Engineer: How does a small helical binder grip a surface where charged side chains, which favor water, lie among oily and aromatic ones, which favor burial? That is the problem at this site on the replicative helicase inhibitor G39P N-terminal domain-containing protein.

The target sequence is: MTEWIETSALVLAKCASNDPWFPNPSQAMVIAWAEIFSTSHLTREDLLAGVTRAYRTEDAGYRPLPASIVKHARAGYFESLADLPDERRESMEDAAHALMEIGIQPPDAHKYVRRIVLGRTPPFQLTTEQDTEFRDILAERQAIKSMPPKPLDVSRAFHRPTPSKASDAQP

The starting minibinder, 78 residues long, is: SNKEKAEAAVEKYRPVLELALTEEEIEWAIEEIEEQAEKTDLTAEEIALQIIGNHIRGFGFFGREVMRKVREVQAASQ

This is the structural model for those sequences.
């Protein structure tokens, strides 16, 4: 709950940064919002991005309620995934498959990859041995596809999205 | 209601959604489908198929498995 209290305070501070008429939050308000966020299964990163999306897209007169922030955080998650380029999606499939080969169940493997690609905290950590095996499997897959390889760097995180167009494809 | 339609669409395509989404993400999809159905002319089922195509379908083997499951669901609902 302490982490959720801190998250709530940061969300409220960000709201206040966007709205000079935003009321000073009471301790009761911080606690109430923290309770709602604690059941959302969203991270601090997700919720803060939700604040940004809310103020970018809502009309004048918008009042940021905690349920509205949660809704914007979820919508922003799906929107960010929909905006990923096809090349990134292919890299994500290779990475998810490599995780499944080391024994990670498919939904968890795909969620892990989605979090990393979005620059968010993954839902679990790989052991050193898992990380090594994962990297070896992924490198082997890239080598097999290797006629025009663009190596995926997975040692810490996936590439930031590159804005290359399909016109760069080989003839 | 749009919520009921979103829940029904998710239950219809749950065998596909479970290939790549956790239960938490499936619950999030219900709310996204409800919201998009209020803002667009798309049906809940059409939005569910967009989520599958945009967020789950990859290229290669996994993409083919996803689409095979979609066809199975659609055939079973005939």
């Amino acid at each position: 709950m302490t982490e959720w209290i801190e998250t709530s305070a940061l969300v409220l501070a960000k709201c206040a940064s966007n709205d000079p008429w935003f009321p000073n939050p009471s301790q009761a308000m911080v606690i109430a919002w923290a309770e709602i966020f604690s059941t959302s299964h969203l991270t601090r990163e997700d919720l803060l991005a939700g604040v940004t999306r809310a103020y970018r897209t809502e009309d004048a007169g918008y009042r940021p309620l905690p349920a509205s922030i949660v809704k914007h955080a979820r919508a922003g998650y799906f929107e960010s995934l929909a905006d990923l380029p096809d090349e990134r999606r292919e890299s994500m499939e290779d990475a998810a498959h490599a995780l499944m080969e080391i024994g990670i169940q498919p939904p968890d493997a795909h969620k892990y990859v989605r979090r990393i690609v979005l620059g968010r905290t993954p839902p679990f950590q790989l052991t050193t041995e898992q990380d090594t095996e994962f990297r070896d499997i992924l490198a082997e897959r890239q080598a097999i596809k290797s006629m025009p390889p663009k190596p995926l760097d997975v040692s810490r995180a996936f590439h930031r999205p590159t804005p290359s167009k399909a016109s760069d494809a080989q003839p | 209601s749009n919520k009921e339609k979103a829940e029904a669409a998710v239950e219809k395509y749950r065998p596909v959604l479970e290939l790549a989404l956790t239960e938490e993400e499936i619950e999030w999809a219900i709310e996204e489908i409800e919201e998009q159905a209020e803002k667009t002319d798309l049906t809940a089922e059409e939005i569910a198929l967009q989520i599958i195509g945009n967020h789950i379908r990859g290229f290669g083997f996994f993409g083919r498995e996803v689409m095979r499951k979609v066809r199975e669901v659609q055939a079973a609902s005939q």

Analyst: Every structure here is computed, and every binding outcome is a prediction from a modelled interface rather than a measurement. The starting binder has no reliable placement on the target. Each step replaces binder residues and is compared with the working design, the best so far.

Engineer: First, E25W: good idea or bad idea for binding?

Analyst: Bad idea; predicted binding drops. An acid in the binder's second helix becomes a large aromatic, but neither version docks convincingly, so contacts cannot say why.

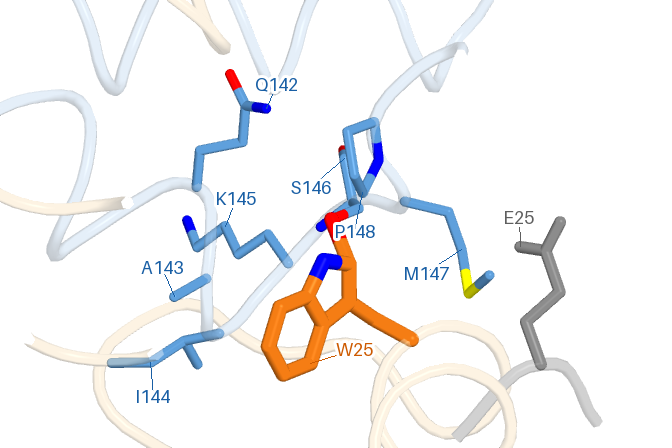
E25W near target residues Q142 to P148, with the old binder laid onto the new pose, the old side chain gray, the new one orange and the target's residues blue. Here and below, any dashes link polar atoms that lie close in one sampled model; some don't hold up in repeat predictions, and the text doesn't count them.

Engineer: Does E31N+F62V reduce binding?

Analyst: Yes, it is predicted to. The binder loses a charge in helix 2 and an aromatic ring in helix 4. Its placement stays uncertain, and neither replacement can be singled out.

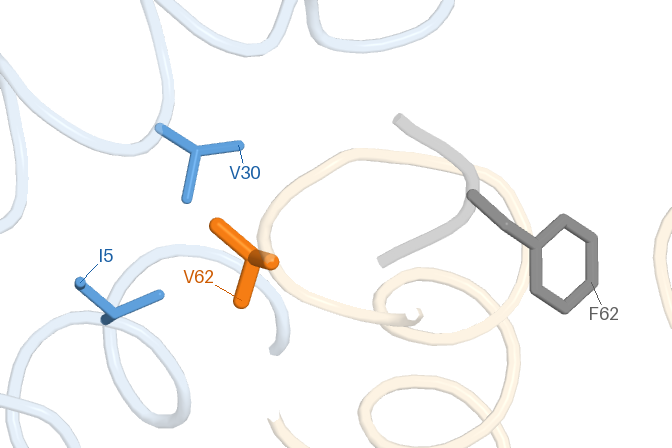
F62V near target I5 and V30, with the old binder laid onto the new pose.

Engineer: If we introduce N54F, should we expect improvement?

Analyst: No, expect no meaningful change. A phenyl ring replaces a small amide in helix 3 without settling the binder anywhere, so we keep the starting sequence.

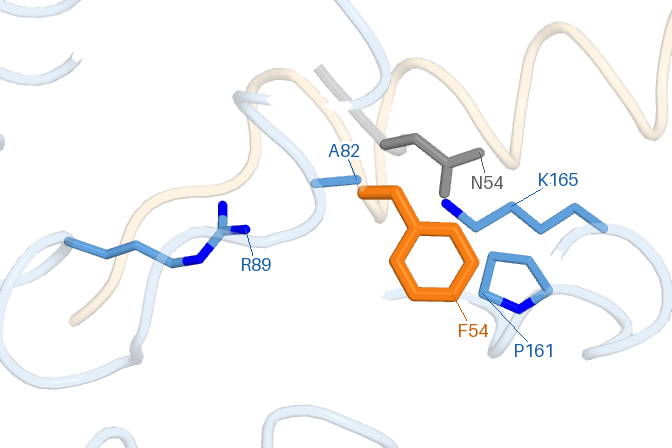
N54F with target A82, R89, P161 and K165.

Engineer: Characterise the binding outcome of E25Q.

Analyst: Impaired, by prediction. Glutamine keeps nearly the shape of glutamate but has no charge. That hints that the charge matters, though there is no trustworthy pose to check it against.

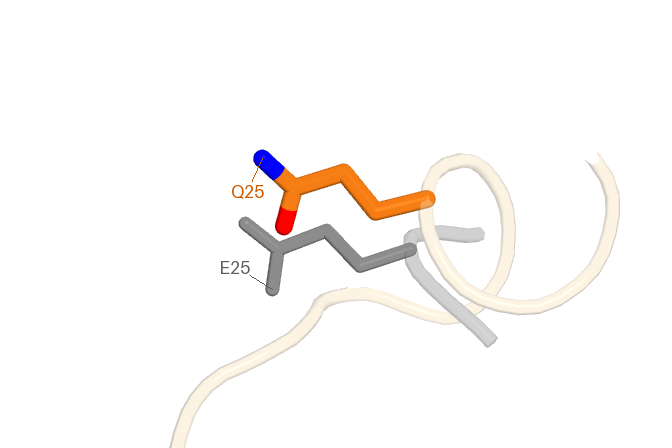
E25Q, with the old binder laid onto the new pose and no target residue close enough to draw.

Engineer: Verdict on E25S?

Analyst: Predicted to be detrimental. Serine gives up both reach and charge, and the binder still lacks a definite position.

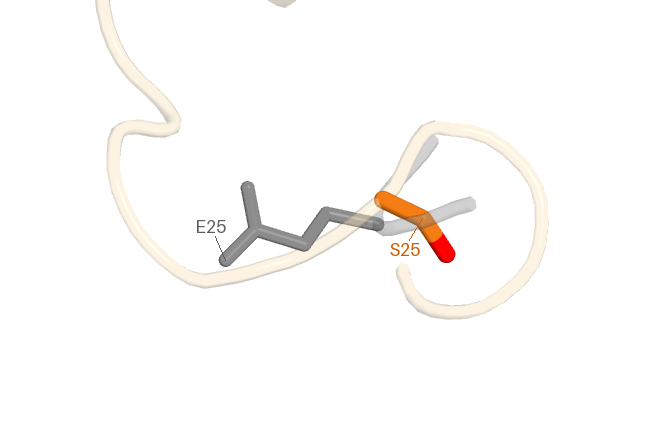
E25S, with the old binder laid onto the new pose and no target residue within drawing range.

Engineer: Is F62Q a good idea or a bad one?

Analyst: Neither, really. Modelled binding holds steady with a polar amide in place of the ring. Since neither version docks reliably, this says little about what position 62 could do in a formed interface.

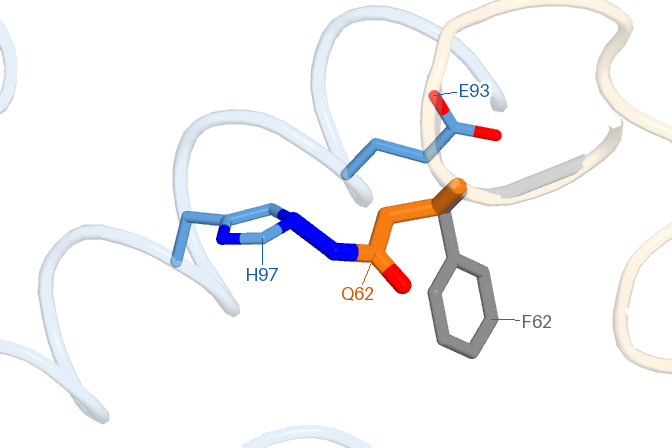
F62Q near target E93 and H97, with the old binder laid onto the new pose.

Engineer: Does E25P weaken binding?

Analyst: Yes, the prediction is weaker. Proline removes the charge and lacks the backbone NH that helices use for hydrogen bonding. Either could matter, and the pose remains unresolved.

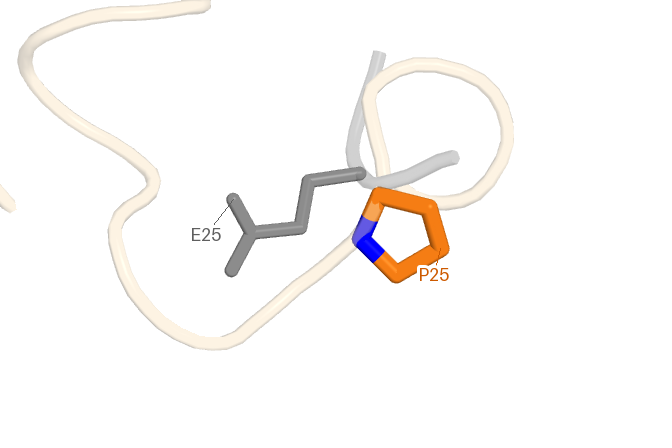
E25P, with the old binder laid onto the new pose and no target residue near enough to show.

Engineer: Should we expect the binder to improve with E25Y?

Analyst: No, expect a decline. Tyrosine offers a ring and a hydroxyl, but no negative charge, and no dependable pose emerges. The starting sequence remains the working design.

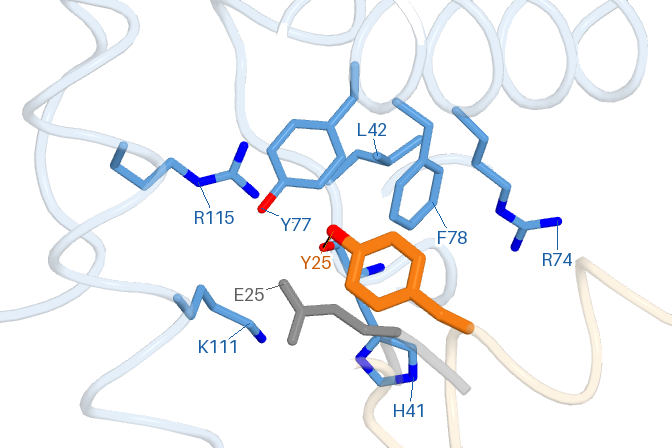
E25Y with target H41, L42, R74, Y77, F78, K111 and R115.

Engineer: How would you characterise L19E+N54D?

Analyst: Improved predicted binding, and it becomes the working design. The binder now has a credible pose. Its E19, in helix 1, grazes target P106, P107 and H110, while its D54 rests against target A82. Both replacements add negative charge, which plausibly suits a site rich in arginine and lysine, but these modest contacts don't reveal which deserves the credit.

The pose also places binder E25. It hydrogen-bonds to target Y77, lies against Y77 and K111, and forms a salt bridge with R114. That suggests why losing this acid has been costly.

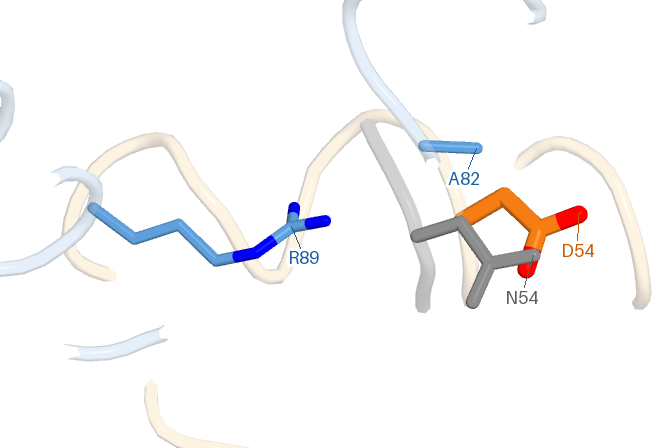
N54D with target A82 and R89.

Engineer: What is the verdict on A20E+E25P?

Analyst: Strongly detrimental in the prediction, and the reliable pose is gone. Binder A20, in helix 1, had touched target H110 and made a backbone hydrogen bond to R114. Proline at 25 cannot reproduce the glutamate's bonds to target Y77 and R114, so it is a likely cause, but A20E may contribute.

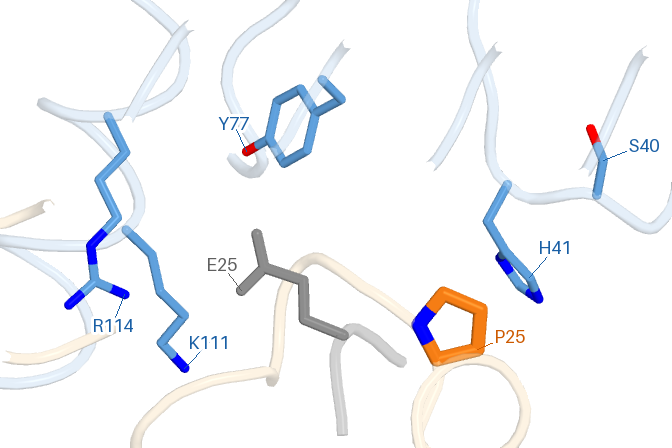
E25P with target S40, H41, Y77, K111 and R114.

Engineer: A20V: good or bad for binding?

Analyst: Good; predicted affinity rises, and we carry it forward. Valine keeps the backbone hydrogen bond to target R114 but loses alanine's contact with H110. Elsewhere, binder I51 gains contact with target F78, while binder E31 loses its salt bridge to R74 and binder E35 leaves K71. The branched side chain may reseat the binder slightly toward F78, though this mixed exchange does not clearly explain the gain.

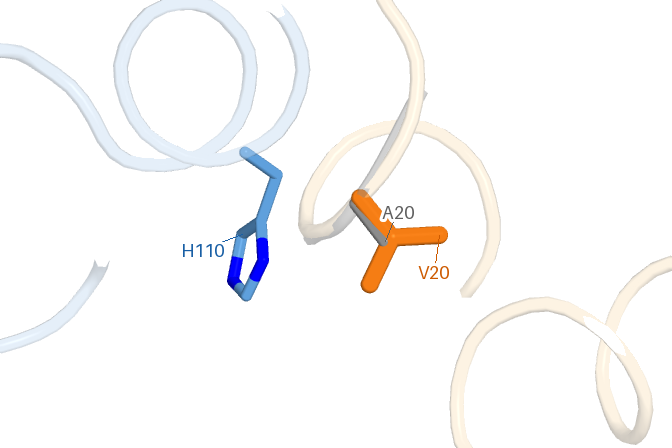
A20V with target H110.

Engineer: Does E25K+E31N reduce binding?

Analyst: Yes, sharply, according to the prediction, and the binder no longer docks reliably. Lysine reverses the charge that paired with target R114, so repulsion is a reasonable inference. Binder E31 had rested against target R74, however, and its replacement could share the blame.

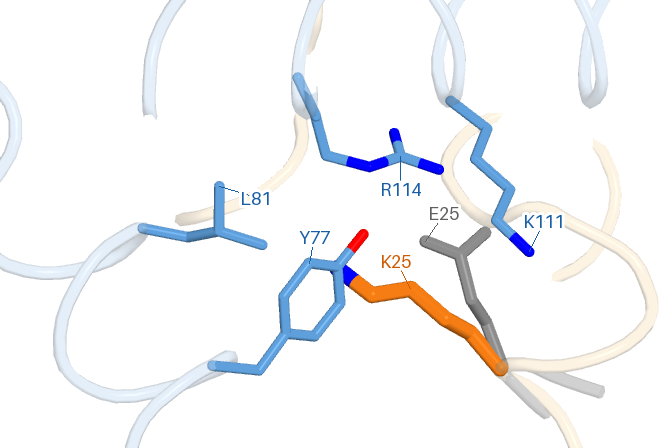
E25K with target Y77, L81, K111 and R114, the variant laid onto the earlier design's pose.

Engineer: If we introduce E25S+F62W, should we expect improvement?

Analyst: No, expect a large decline, with no dependable pose. Serine is neutral and probably too short to link target Y77 and R114 as glutamate does. Binder F62 had lain against target E93, H97 and H110, with a backbone hydrogen bond to E93. This step alone cannot separate the two replacements.

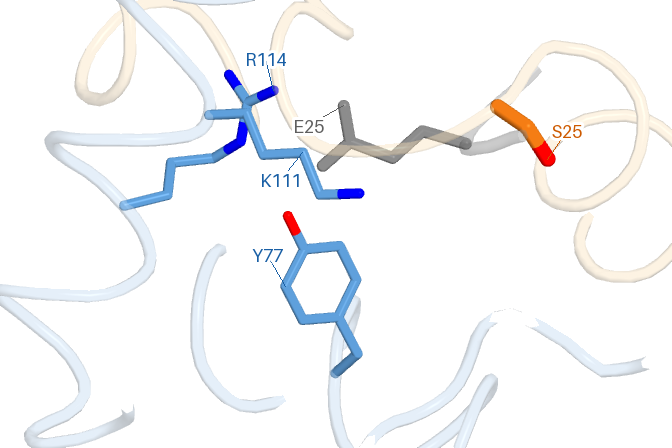
E25S with target Y77, K111 and R114, the variant laid onto the earlier design's pose.

Engineer: Characterise the outcome of E24L+E25N.

Analyst: Severely impaired binding is predicted, and the placement becomes uncertain. Binder E24 had touched target H41. Asparagine at 25 can hydrogen-bond but cannot form a salt bridge with target R114. The pair removes neighboring acids from helix 2 together, so their separate costs are unknown.

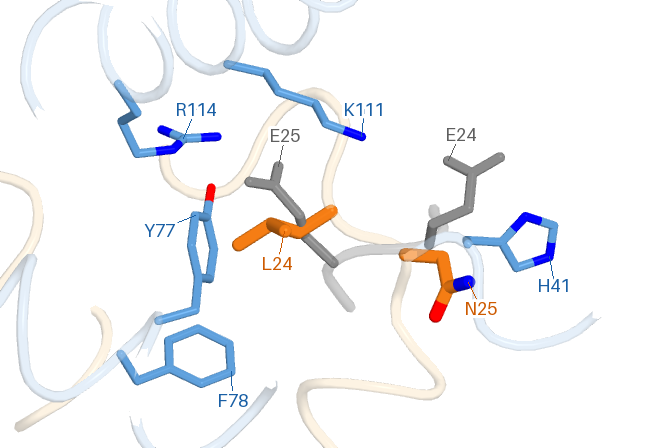
E25N and E24L with target H41, Y77, F78, K111 and R114, the variant laid onto the earlier design's pose.

Engineer: Verdict on A29V?

Analyst: Neutral, as modelled. In helix 2, alanine only skims target F78, whereas valine makes fuller contact, and binder E31 regains its salt bridge to R74. Meanwhile, binder E25 loses its close fit against target Y77, and binder G60 loses a backbone hydrogen bond to E93. The gains and losses may cancel, and the working design keeps alanine.

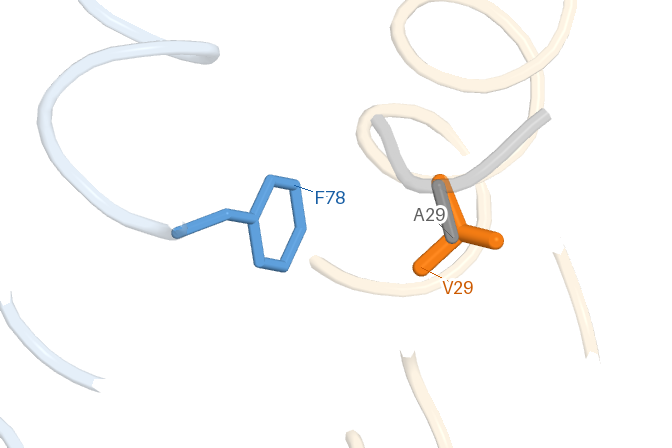
A29V with target F78.

Engineer: And F62W by itself: good idea or bad?

Analyst: Good idea; predicted affinity rises greatly, and this becomes the working design. Tryptophan keeps the contact with target H110 but gives up phenylalanine's contacts with E93 and H97, including the backbone hydrogen bond.

The new contacts are elsewhere. Binder E25 adds a salt bridge to target R115, binder E18 makes a backbone hydrogen bond to K111, and binder T22 trades P107 for P123. Binder E25 also loses contact with target K111, and binder W28 loses a hydrogen bond to the backbone of S40. My inference is that the larger ring shifts the binder into a better fit with the basic patch. This result also points to serine as the problem in E25S+F62W.

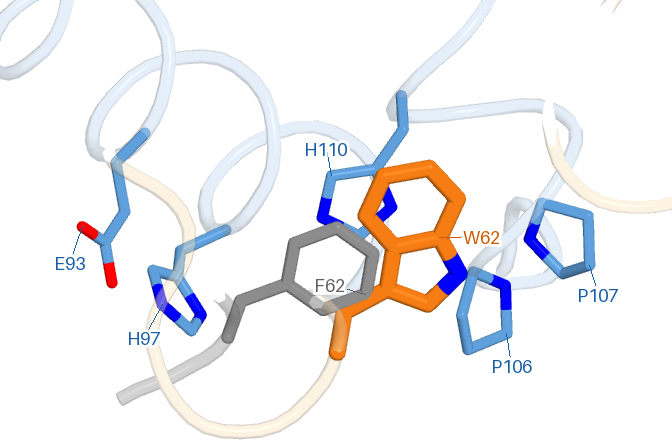
F62W with target E93, H97, P106, P107 and H110.

Engineer: Does E32W+D54W reduce binding?

Analyst: Yes, a reduction is predicted. Binder E32, in helix 2, touches target F78, and tryptophan extends that to A75 and E79. At 54, tryptophan retains the A82 contact and the backbone hydrogen bond to R89, and adds L81. Binder R57 gains a salt bridge to target D86 but loses its hydrogen bond to the backbone of A82, and binder T22 leaves K111. Removing two acids near a basic surface may outweigh the broader contact, though neither replacement is isolated. We keep both acids.

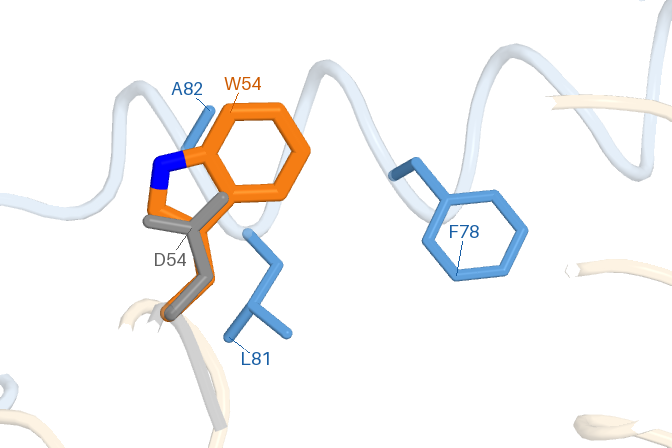
D54W with target F78, L81 and A82.

Engineer: Should we expect improvement from E32Y+H55F?

Analyst: No, expect a decline. Tyrosine at 32 adds target A75 to the F78 contact. In helix 3, binder H55 hydrogen-bonds to target Y77 and nestles among Y77, F78, L81 and R114. Phenylalanine has no ring nitrogen for that bond and keeps only L81 and R114.

Binder E24 gains a hydrogen bond to target H41 and binder E35 a salt bridge to R53, but binder K39 also approaches that arginine, pairing like charges. Losing the histidine's bond is a plausible cause, as is losing the acid at 32. Neither replacement is kept.

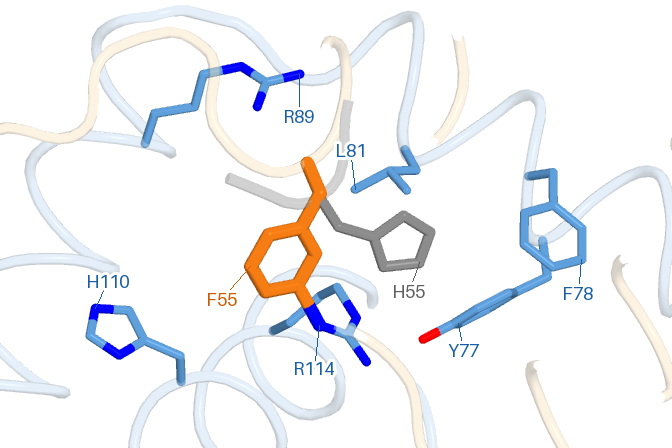
H55F with target Y77, F78, L81, R89, H110 and R114.

Engineer: Which design is best overall?

Analyst: The one carrying L19E+A20V+N54D+F62W. It has a confidently modelled interface and is predicted to bind far better than the start.

Its sequence is: SNKEKAEAAVEKYRPVLEEVLTEEEIEWAIEEIEEQAEKTDLTAEEIALQIIGDHIRGFGFWGREVMRKVREVQAASQ

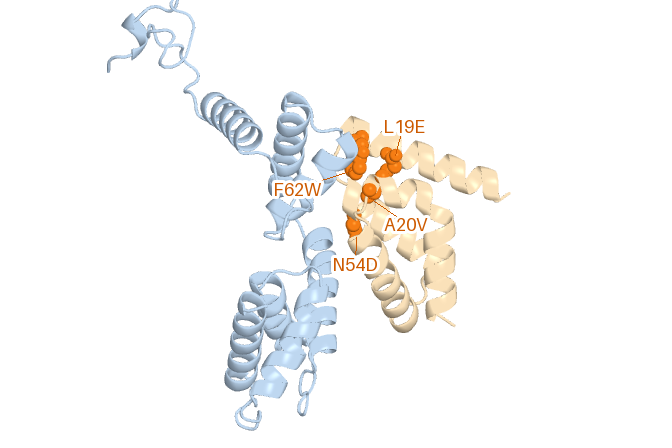
The whole final complex, with the target pale blue, the binder pale orange and the side chains that differ from the start as orange spheres.

Engineer: So what does this target want from a binder?

Analyst: The predictions favor an acid at binder position 25, where glutamate pairs with target R114 and R115 and hydrogen-bonds to Y77. Every variant lacking it fares worse. Binder H55 also bonds to Y77, suggesting that a ring with polar atoms suits that spot.

Beside these, binder W28 lies against target L42, R74, Y77 and F78, while binder A29, E32 and I51 also meet F78. That calls for nonpolar surface, though valine at 29 brings no net gain.

Around the edges, the predictions favor valine at 20 and tryptophan at 62, the latter against target H110. They also favor the acids at 19 and 54, though only as a pair, and E19 makes no notable contact in the final model. Binder E35 pairs with target K71, the backbones of binder D54 and R57 engage R89, and binder F59 covers M92, E93 and H110.

The predictions argue against neutralising or reversing the charge at 25, and against the tested pairs of aromatics at 32 with 54 or 55. Touching more of this target does not reliably improve modelled binding when the price is a charge or a hydrogen bond.